# A nanobody against a leucine-rich repeat-containing protein from Legionella pneumophila

Target sequence: MITTEILNIKNELIKRINTCSTQSDSRLDLSSLDLDRLSIDGLIETMQKIPKSVTTLNLSDNGLYQLGTEHLAAALTRLPKASPRLI

Starting nanobody, numbered sequentially along the chain: QVQLQESGGGLVQAGGSLRLSCAASGSSIENAVVGWYRQAPGKQREFVAISGDIGDNYAGSVKGRFTISRDNAKNTVYLQMNSLEPEDTAVYYCNVFIRRRDYWGQGTQVTVSA

In silico complex, binder last:
């Protein structure tokens, strides 16, 4: 059951990122997806897939404060070079 | 508007292979996120595979045995299923996500005998 929930999170990420990429949106909303349930590696992988065109990234309401500063910083360093504005 | 028609299901012995097809009409799948789900009797529908621009994802139980693919010229999604097990027995549903909407086929039965 826990594996099914993580798969659902990853699949929703694929859908939202794909929509953003194909429409060349500068804003990407990844809020309220329970991203804190992903492994640190899964979160890093997600950050690496965010399109470089994104200038505003919404990560609110994902419980990320629970990861601690070290793990959260490790994930955020994987954002594209043109670091988006975080919400 | 988007209609999906699955085919390729059937009865196969354990260890065998099947290829499912899903022909889409009403919209091109070129920019779509495509997927496969399955439902065994008495169980909830479960995720099998998904594919989009940024990559593919598979359920752990099928990873390494199943491959999702598509042919944009034929507007068709595929699921290659190898090393089939009795636990793979289910109705398989094609899914296309495009323009922020999910579309579903009616399903095709796959039965894997011991």

All structures and binding effects here were computed, not measured.

## CDR2 and the target's Asn18

The first step, Asp53Asn in the nanobody's CDR2, gave a predicted gain. Like the aspartate, Asn53 lay against the target's Asn18 and hydrogen-bonded to it through the backbone, but it added a hydrogen bond to the target's Ser21. A neutral amide, which can both donate and accept such bonds, may suit this polar patch better. The substitution was kept.

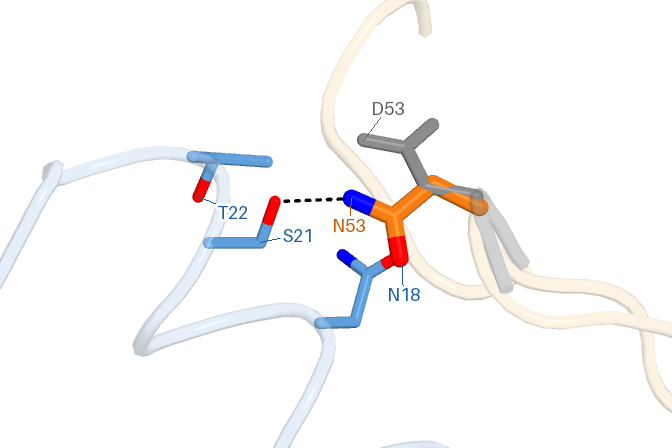
Asp53Asn beside the target's Asn18, Ser21 and Thr22, with the old side chain gray, the new one orange and target residues blue. Each close-up shows one of several predicted models, with close polar atoms joined by dashes; the discussion ignores those that don't recur across predictions.

## CDR loops along the target helix

With Gly52Ser + Arg100Tyr, computed binding went up. In CDR2, Ser52 rested on the target's Asn18, which glycine had only grazed, while Asn53 lost its packing there. In CDR3, Tyr100 kept arginine's contact with the target's Thr19 and added hydrogen bonds to Asp25 and the Cys20 backbone. Either substitution could have contributed, and both were carried forward.

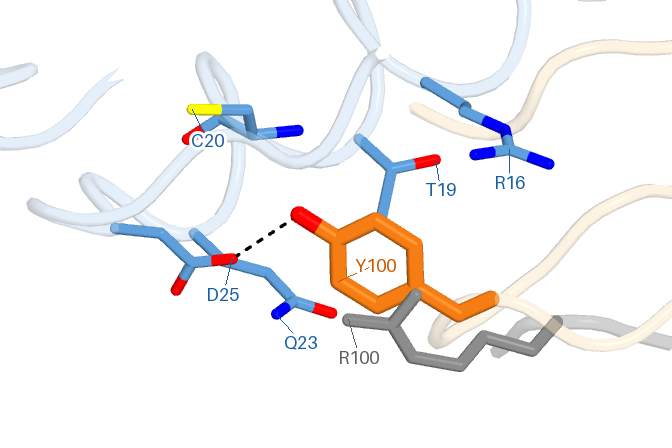
Arg100Tyr with the target's Arg16, Thr19, Cys20, Gln23 and Asp25.

Val33Asp + Asn53Leu brought a large predicted loss against the best design so far, and no reliable binding arrangement emerged. CDR1's Val33 had sat against the target's Ile14, Lys15 and Asn18, where burying a charge would probably be costly. Leucine also removed the polar side chain at 53, so the cause remained ambiguous.

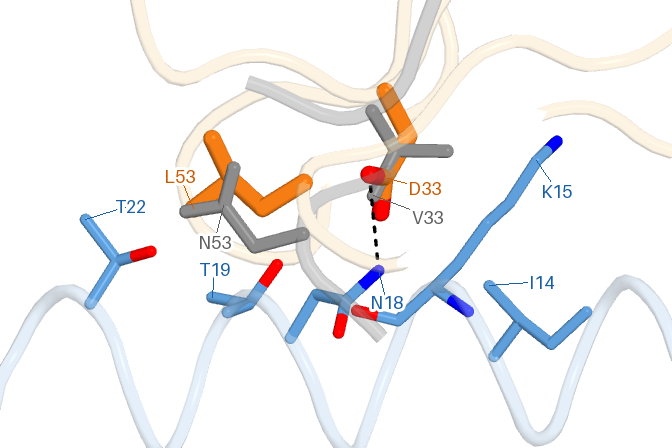
Val33Asp + Asn53Leu near the target's Ile14, Lys15, Asn18, Thr19 and Thr22.

Predicted affinity was far lower after Phe97Gly + Asp102Ile, and the complex could not be modelled with confidence. Both CDR3 residues had engaged the target's Lys15, Phe97 by packing and Asp102 by a salt bridge. Lysine offers a greasy stem and a charged tip, and this step removed a partner for each.

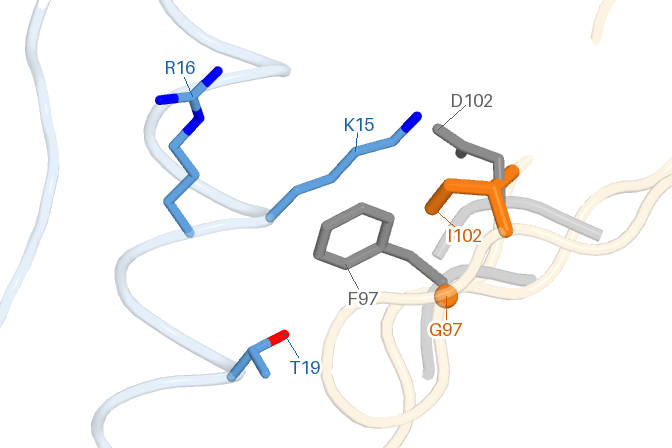
Phe97Gly + Asp102Ile laid onto the earlier design's pose, with the target's Lys15, Arg16 and Thr19.

Ser52Gly + Arg99Leu sent computed binding down. In CDR3, Leu99 settled against the target's Gln23, which arginine had only brushed, and the nanobody's Ile54 gained a backbone hydrogen bond to the target's Asn18. Gly52, however, gave up serine's packing on Asn18. That lost contact may have mattered, though the step did not isolate it.

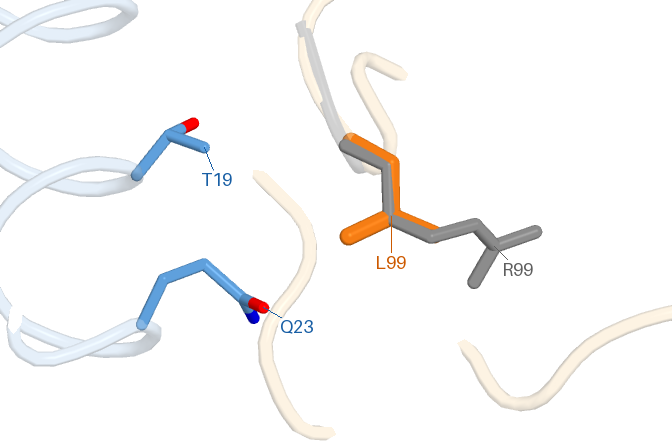
Arg99Leu with the target's Thr19 and Gln23.

Tyr100Thr alone produced a predicted loss. Threonine held no lasting contact, giving up the packing on the target's Thr19 and the hydrogen bonds to Cys20 and Asp25. A new backbone hydrogen bond from the nanobody's Arg99 to Thr19 did not compensate. Threonine also has a hydroxyl, but was probably too short to deliver it.

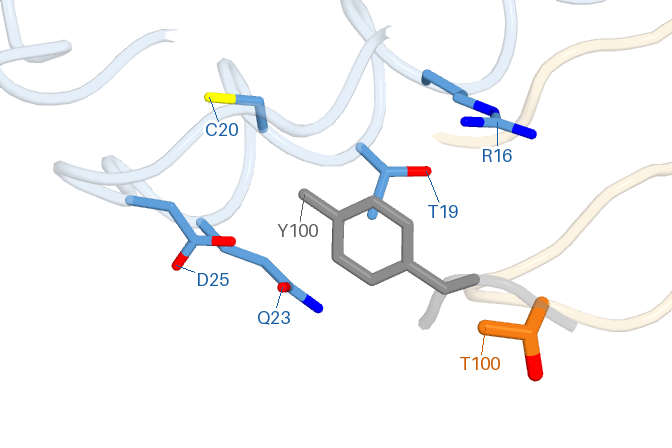
Tyr100Thr with the target's Arg16, Thr19, Cys20, Gln23 and Asp25.

For Ile54Phe + Phe97Asp, computed binding went down sharply and the nanobody's placement became uncertain. CDR2's Ile54 had touched the target's Ile14, Ile17 and Asn18, while Phe97 had covered Lys15. Aspartate might seem a natural partner for lysine, but it cannot replace a ring's broad nonpolar surface. Either substitution could have been responsible.

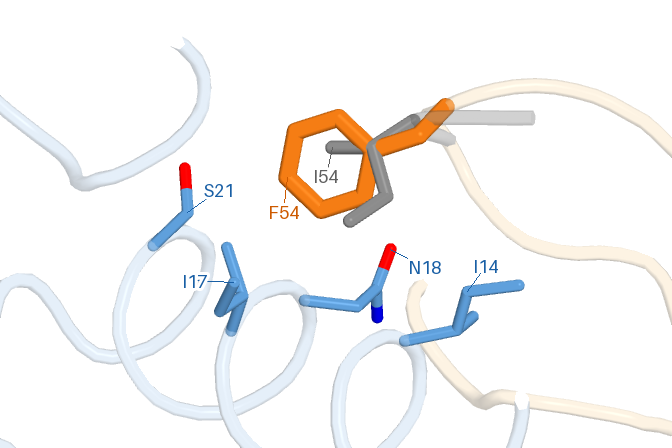
Ile54Phe laid onto the earlier design's pose, with the target's Ile14, Ile17, Asn18 and Ser21.

## The rim of the interface

Ala59Ser + Arg99Lys left predicted affinity about level. CDR2 position 59 only skimmed the target's Leu7 before and after, as position 99 did Thr19 and Gln23. Such mild changes at the margin probably had little to disturb, and neither was kept.

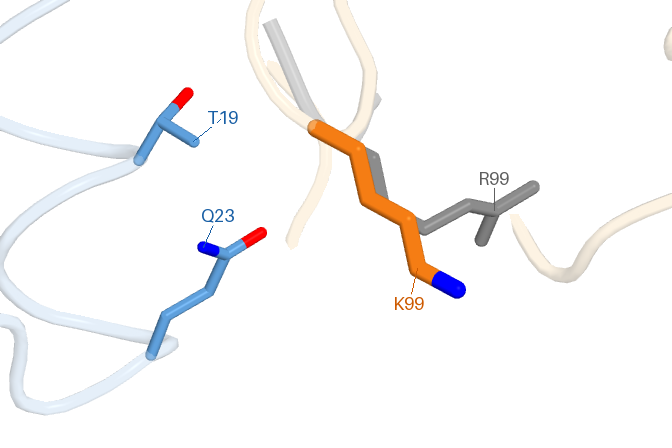
Arg99Lys, from the paired substitution, with the target's Thr19 and Gln23.

Arg99Lys by itself made no appreciable difference to computed binding. Lysine preserved the positive charge and the glancing contacts with the target's Thr19 and Gln23, suggesting that arginine did nothing unique here. Arg99 stayed.

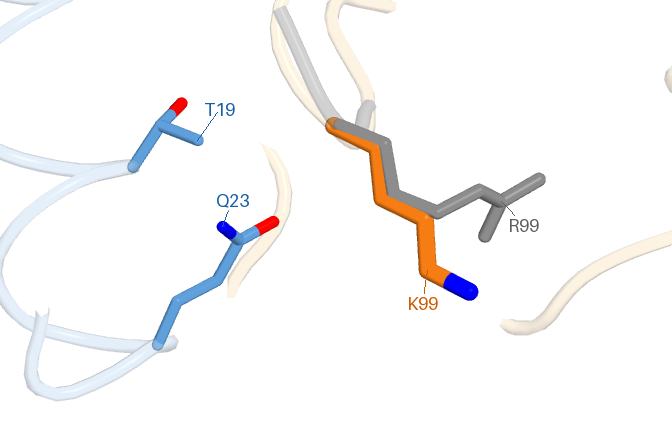
Arg99Lys alone, with the target's Thr19 and Gln23.

## CDR3 and the target's charged residues

A large predicted loss followed Tyr58Phe + Asp102Trp, with no dependable model of the complex. CDR2's Tyr58 had hardly reached the target's Leu7, whereas Asp102 had formed the salt bridge to Lys15. Replacing that small acid with a bulky, neutral ring was the likelier cause.

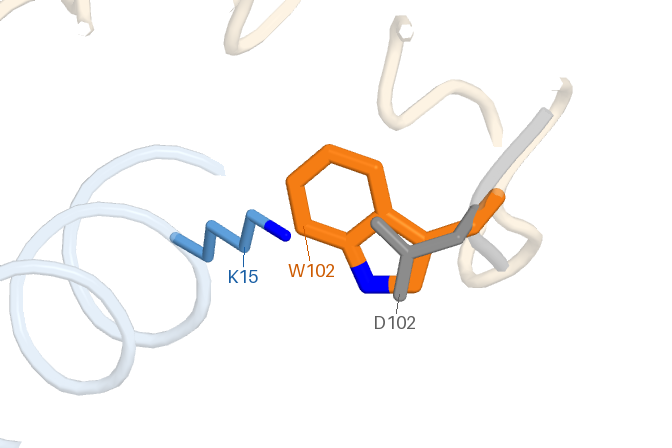
Asp102Trp laid onto the earlier design's pose, with the target's Lys15.

Asn57Asp + Tyr100Arg made predicted affinity much lower. CDR2's Asn57 had hydrogen-bonded to the target's Asn11, but aspartate found no stable partner. Arg100 only grazed the target's Thr19, Gln23 and Asp25, so an opposite charge nearby did not guarantee a salt bridge. The nanobody's Ile50 and Ile54 also lost their packing on the target's Lys15 and Asn18, respectively.

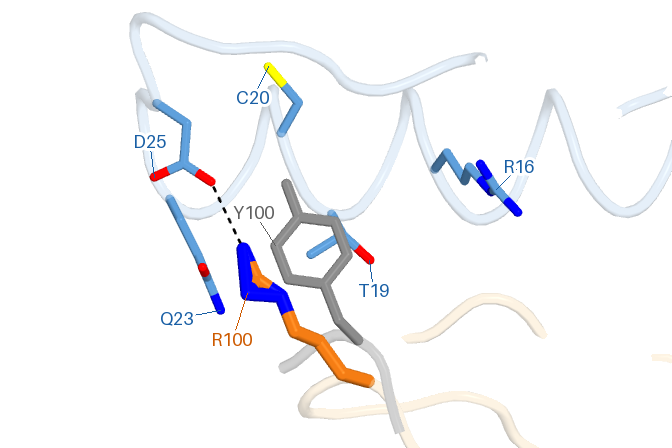
Tyr100Arg with the target's Arg16, Thr19, Cys20, Gln23 and Asp25.

Computed binding went down steeply with Asn95Arg + Tyr100Lys, leaving the nanobody without a convincing position. CDR3's Asn95 had hydrogen-bonded to the target's Lys15, which an arginine might repel. Lys100 also lacked tyrosine's ring and hydroxyl, so both changes were suspect.

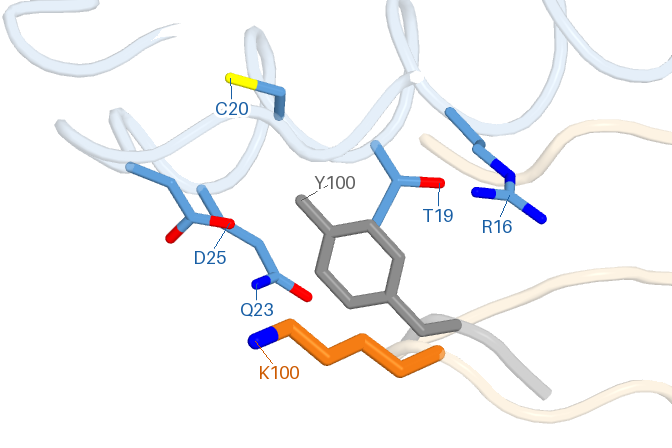
Tyr100Lys laid onto the earlier design's pose, with the target's Arg16, Thr19, Cys20, Gln23 and Asp25.

The single substitution Phe97Met caused a large predicted loss. Methionine still lay against the target's Lys15, so the contacts did not explain the result. Perhaps a flat, rigid ring supported the lysine, or CDR3 itself, better than a flexible chain could.

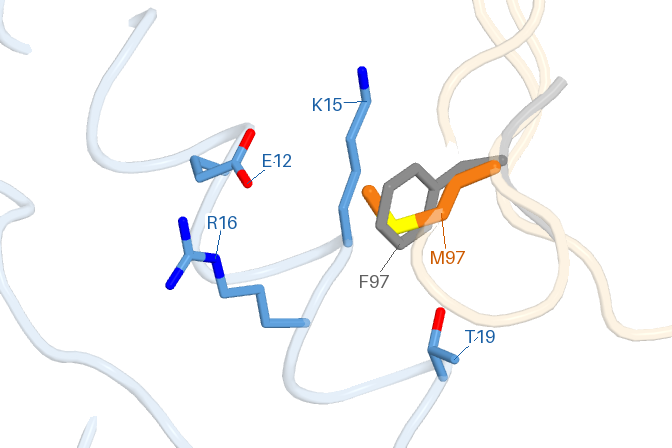
Phe97Met with the target's Glu12, Lys15, Arg16 and Thr19.

With Asp102Asn, predicted affinity was far lower, and no trustworthy complex was obtained. Asparagine is nearly aspartate's size and shape, but cannot form a salt bridge with the target's Lys15. This pointed to the charge itself, consistent with the losses in the steps that put isoleucine or tryptophan here.

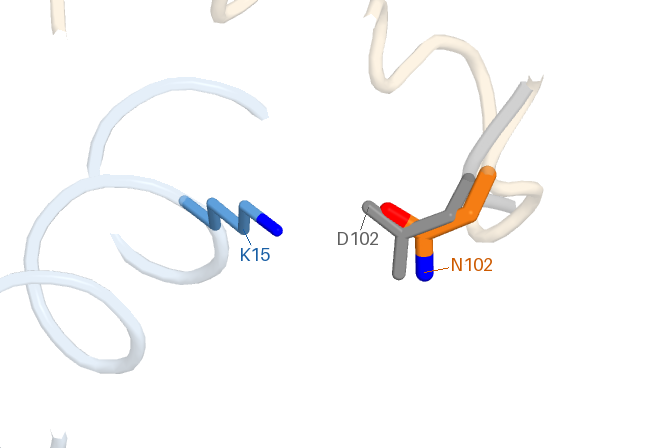
Asp102Asn laid onto the earlier design's pose, with the target's Lys15.

## CDR1, CDR2 and CDR3 across the helix face

Val33Leu + Tyr100Leu resulted in a large predicted loss and an unresolved binding mode. The longer Leu33 may have crowded the target's Ile14, Lys15 and Asn18, while Leu100 had no hydroxyl to offer Cys20 or Asp25. Their separate effects were unknown.

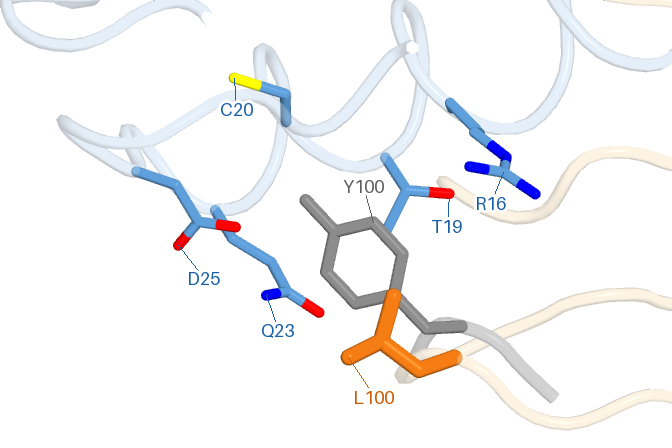
Tyr100Leu laid onto the earlier design's pose, with the target's Arg16, Thr19, Cys20, Gln23 and Asp25.

Computed binding held roughly steady with Asn31Val in CDR1. Valine preserved both the packing on the target's Thr22 and the backbone hydrogen bond to Asn18, neither of which apparently needed asparagine's amide. Asn31 was retained.

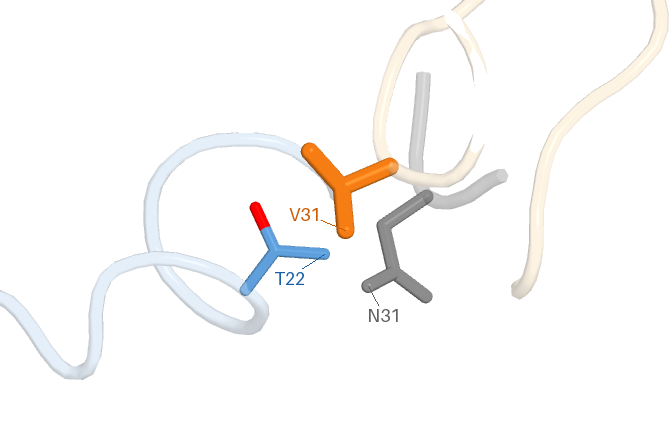
Asn31Val with the target's Thr22.

Ile54Phe + Ile98Gln delivered a predicted gain, and both were kept. Phe54 stayed on the target's Ile17 and Asn18 and reached Lys49, although both it and the nanobody's Val33 lost contact with the target's Ile14. The nanobody's Asn53 regained its packing on Asn18 and added a hydrogen bond to it. CDR3 position 98 had no persistent target contact either way. The ring's reach may have helped, but an indirect effect of Gln98 remained possible. The result also suggested that Phe97Asp had driven the earlier loss involving Phe54.

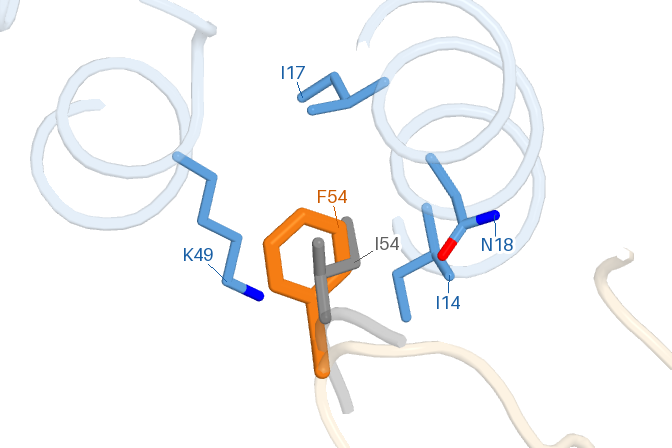
Ile54Phe with the target's Ile14, Ile17, Asn18 and Lys49.

## The whole interface

The best design overall carried Gly52Ser + Asp53Asn + Ile54Phe + Ile98Gln + Arg100Tyr. Its predicted affinity was far higher than the starting nanobody's, and its interface was modelled with moderate confidence.

Final sequence: QVQLQESGGGLVQAGGSLRLSCAASGSSIENAVVGWYRQAPGKQREFVAISSNFGDNYAGSVKGRFTISRDNAKNTVYLQMNSLEPEDTAVYYCNVFQRYRDYWGQGTQVTVSA

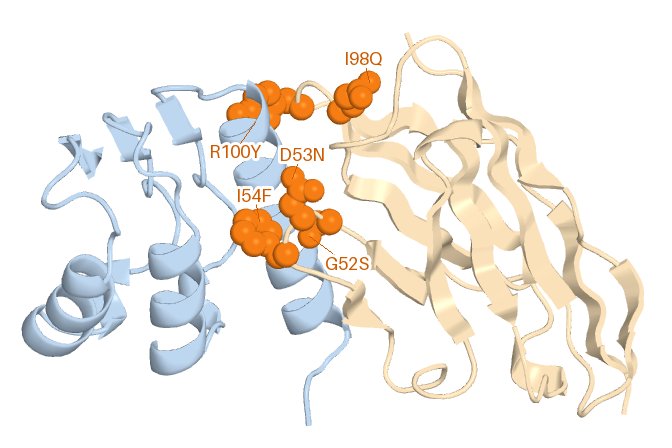
The final complex, with the target pale blue, the nanobody pale orange and side chains that differ from the start as orange spheres.

The predictions favored a binder that surrounded the target's Lys15 with an acid at 102 and an aromatic ring at 97, alongside a hydrogen bond from Asn95. They also favored tyrosine at 100, long enough to rest on the target's Arg16 and Thr19 while hydrogen-bonding to Cys20 and Asp25.

Around the target's Asn18, the preferred design had a compact valine at 33, serine at 52, a neutral amide at 53 and a hydrophobic ring at 54 extending to the target's Ile17 and Lys49. Of these, only position 53 was changed alone. The nanobody's Phe47 and Ile50 covered the Leu7 and Asn11 end of the target helix but were never varied, while positions 31, 59 and 99 tolerated modest changes.

The predictions argued most directly against neutralizing Asp102, removing the ring at 97 or shortening Tyr100. Paired substitutions gave weaker warnings against charge or extra bulk at 33, an acid at 57, and positive charge at 95 or 100.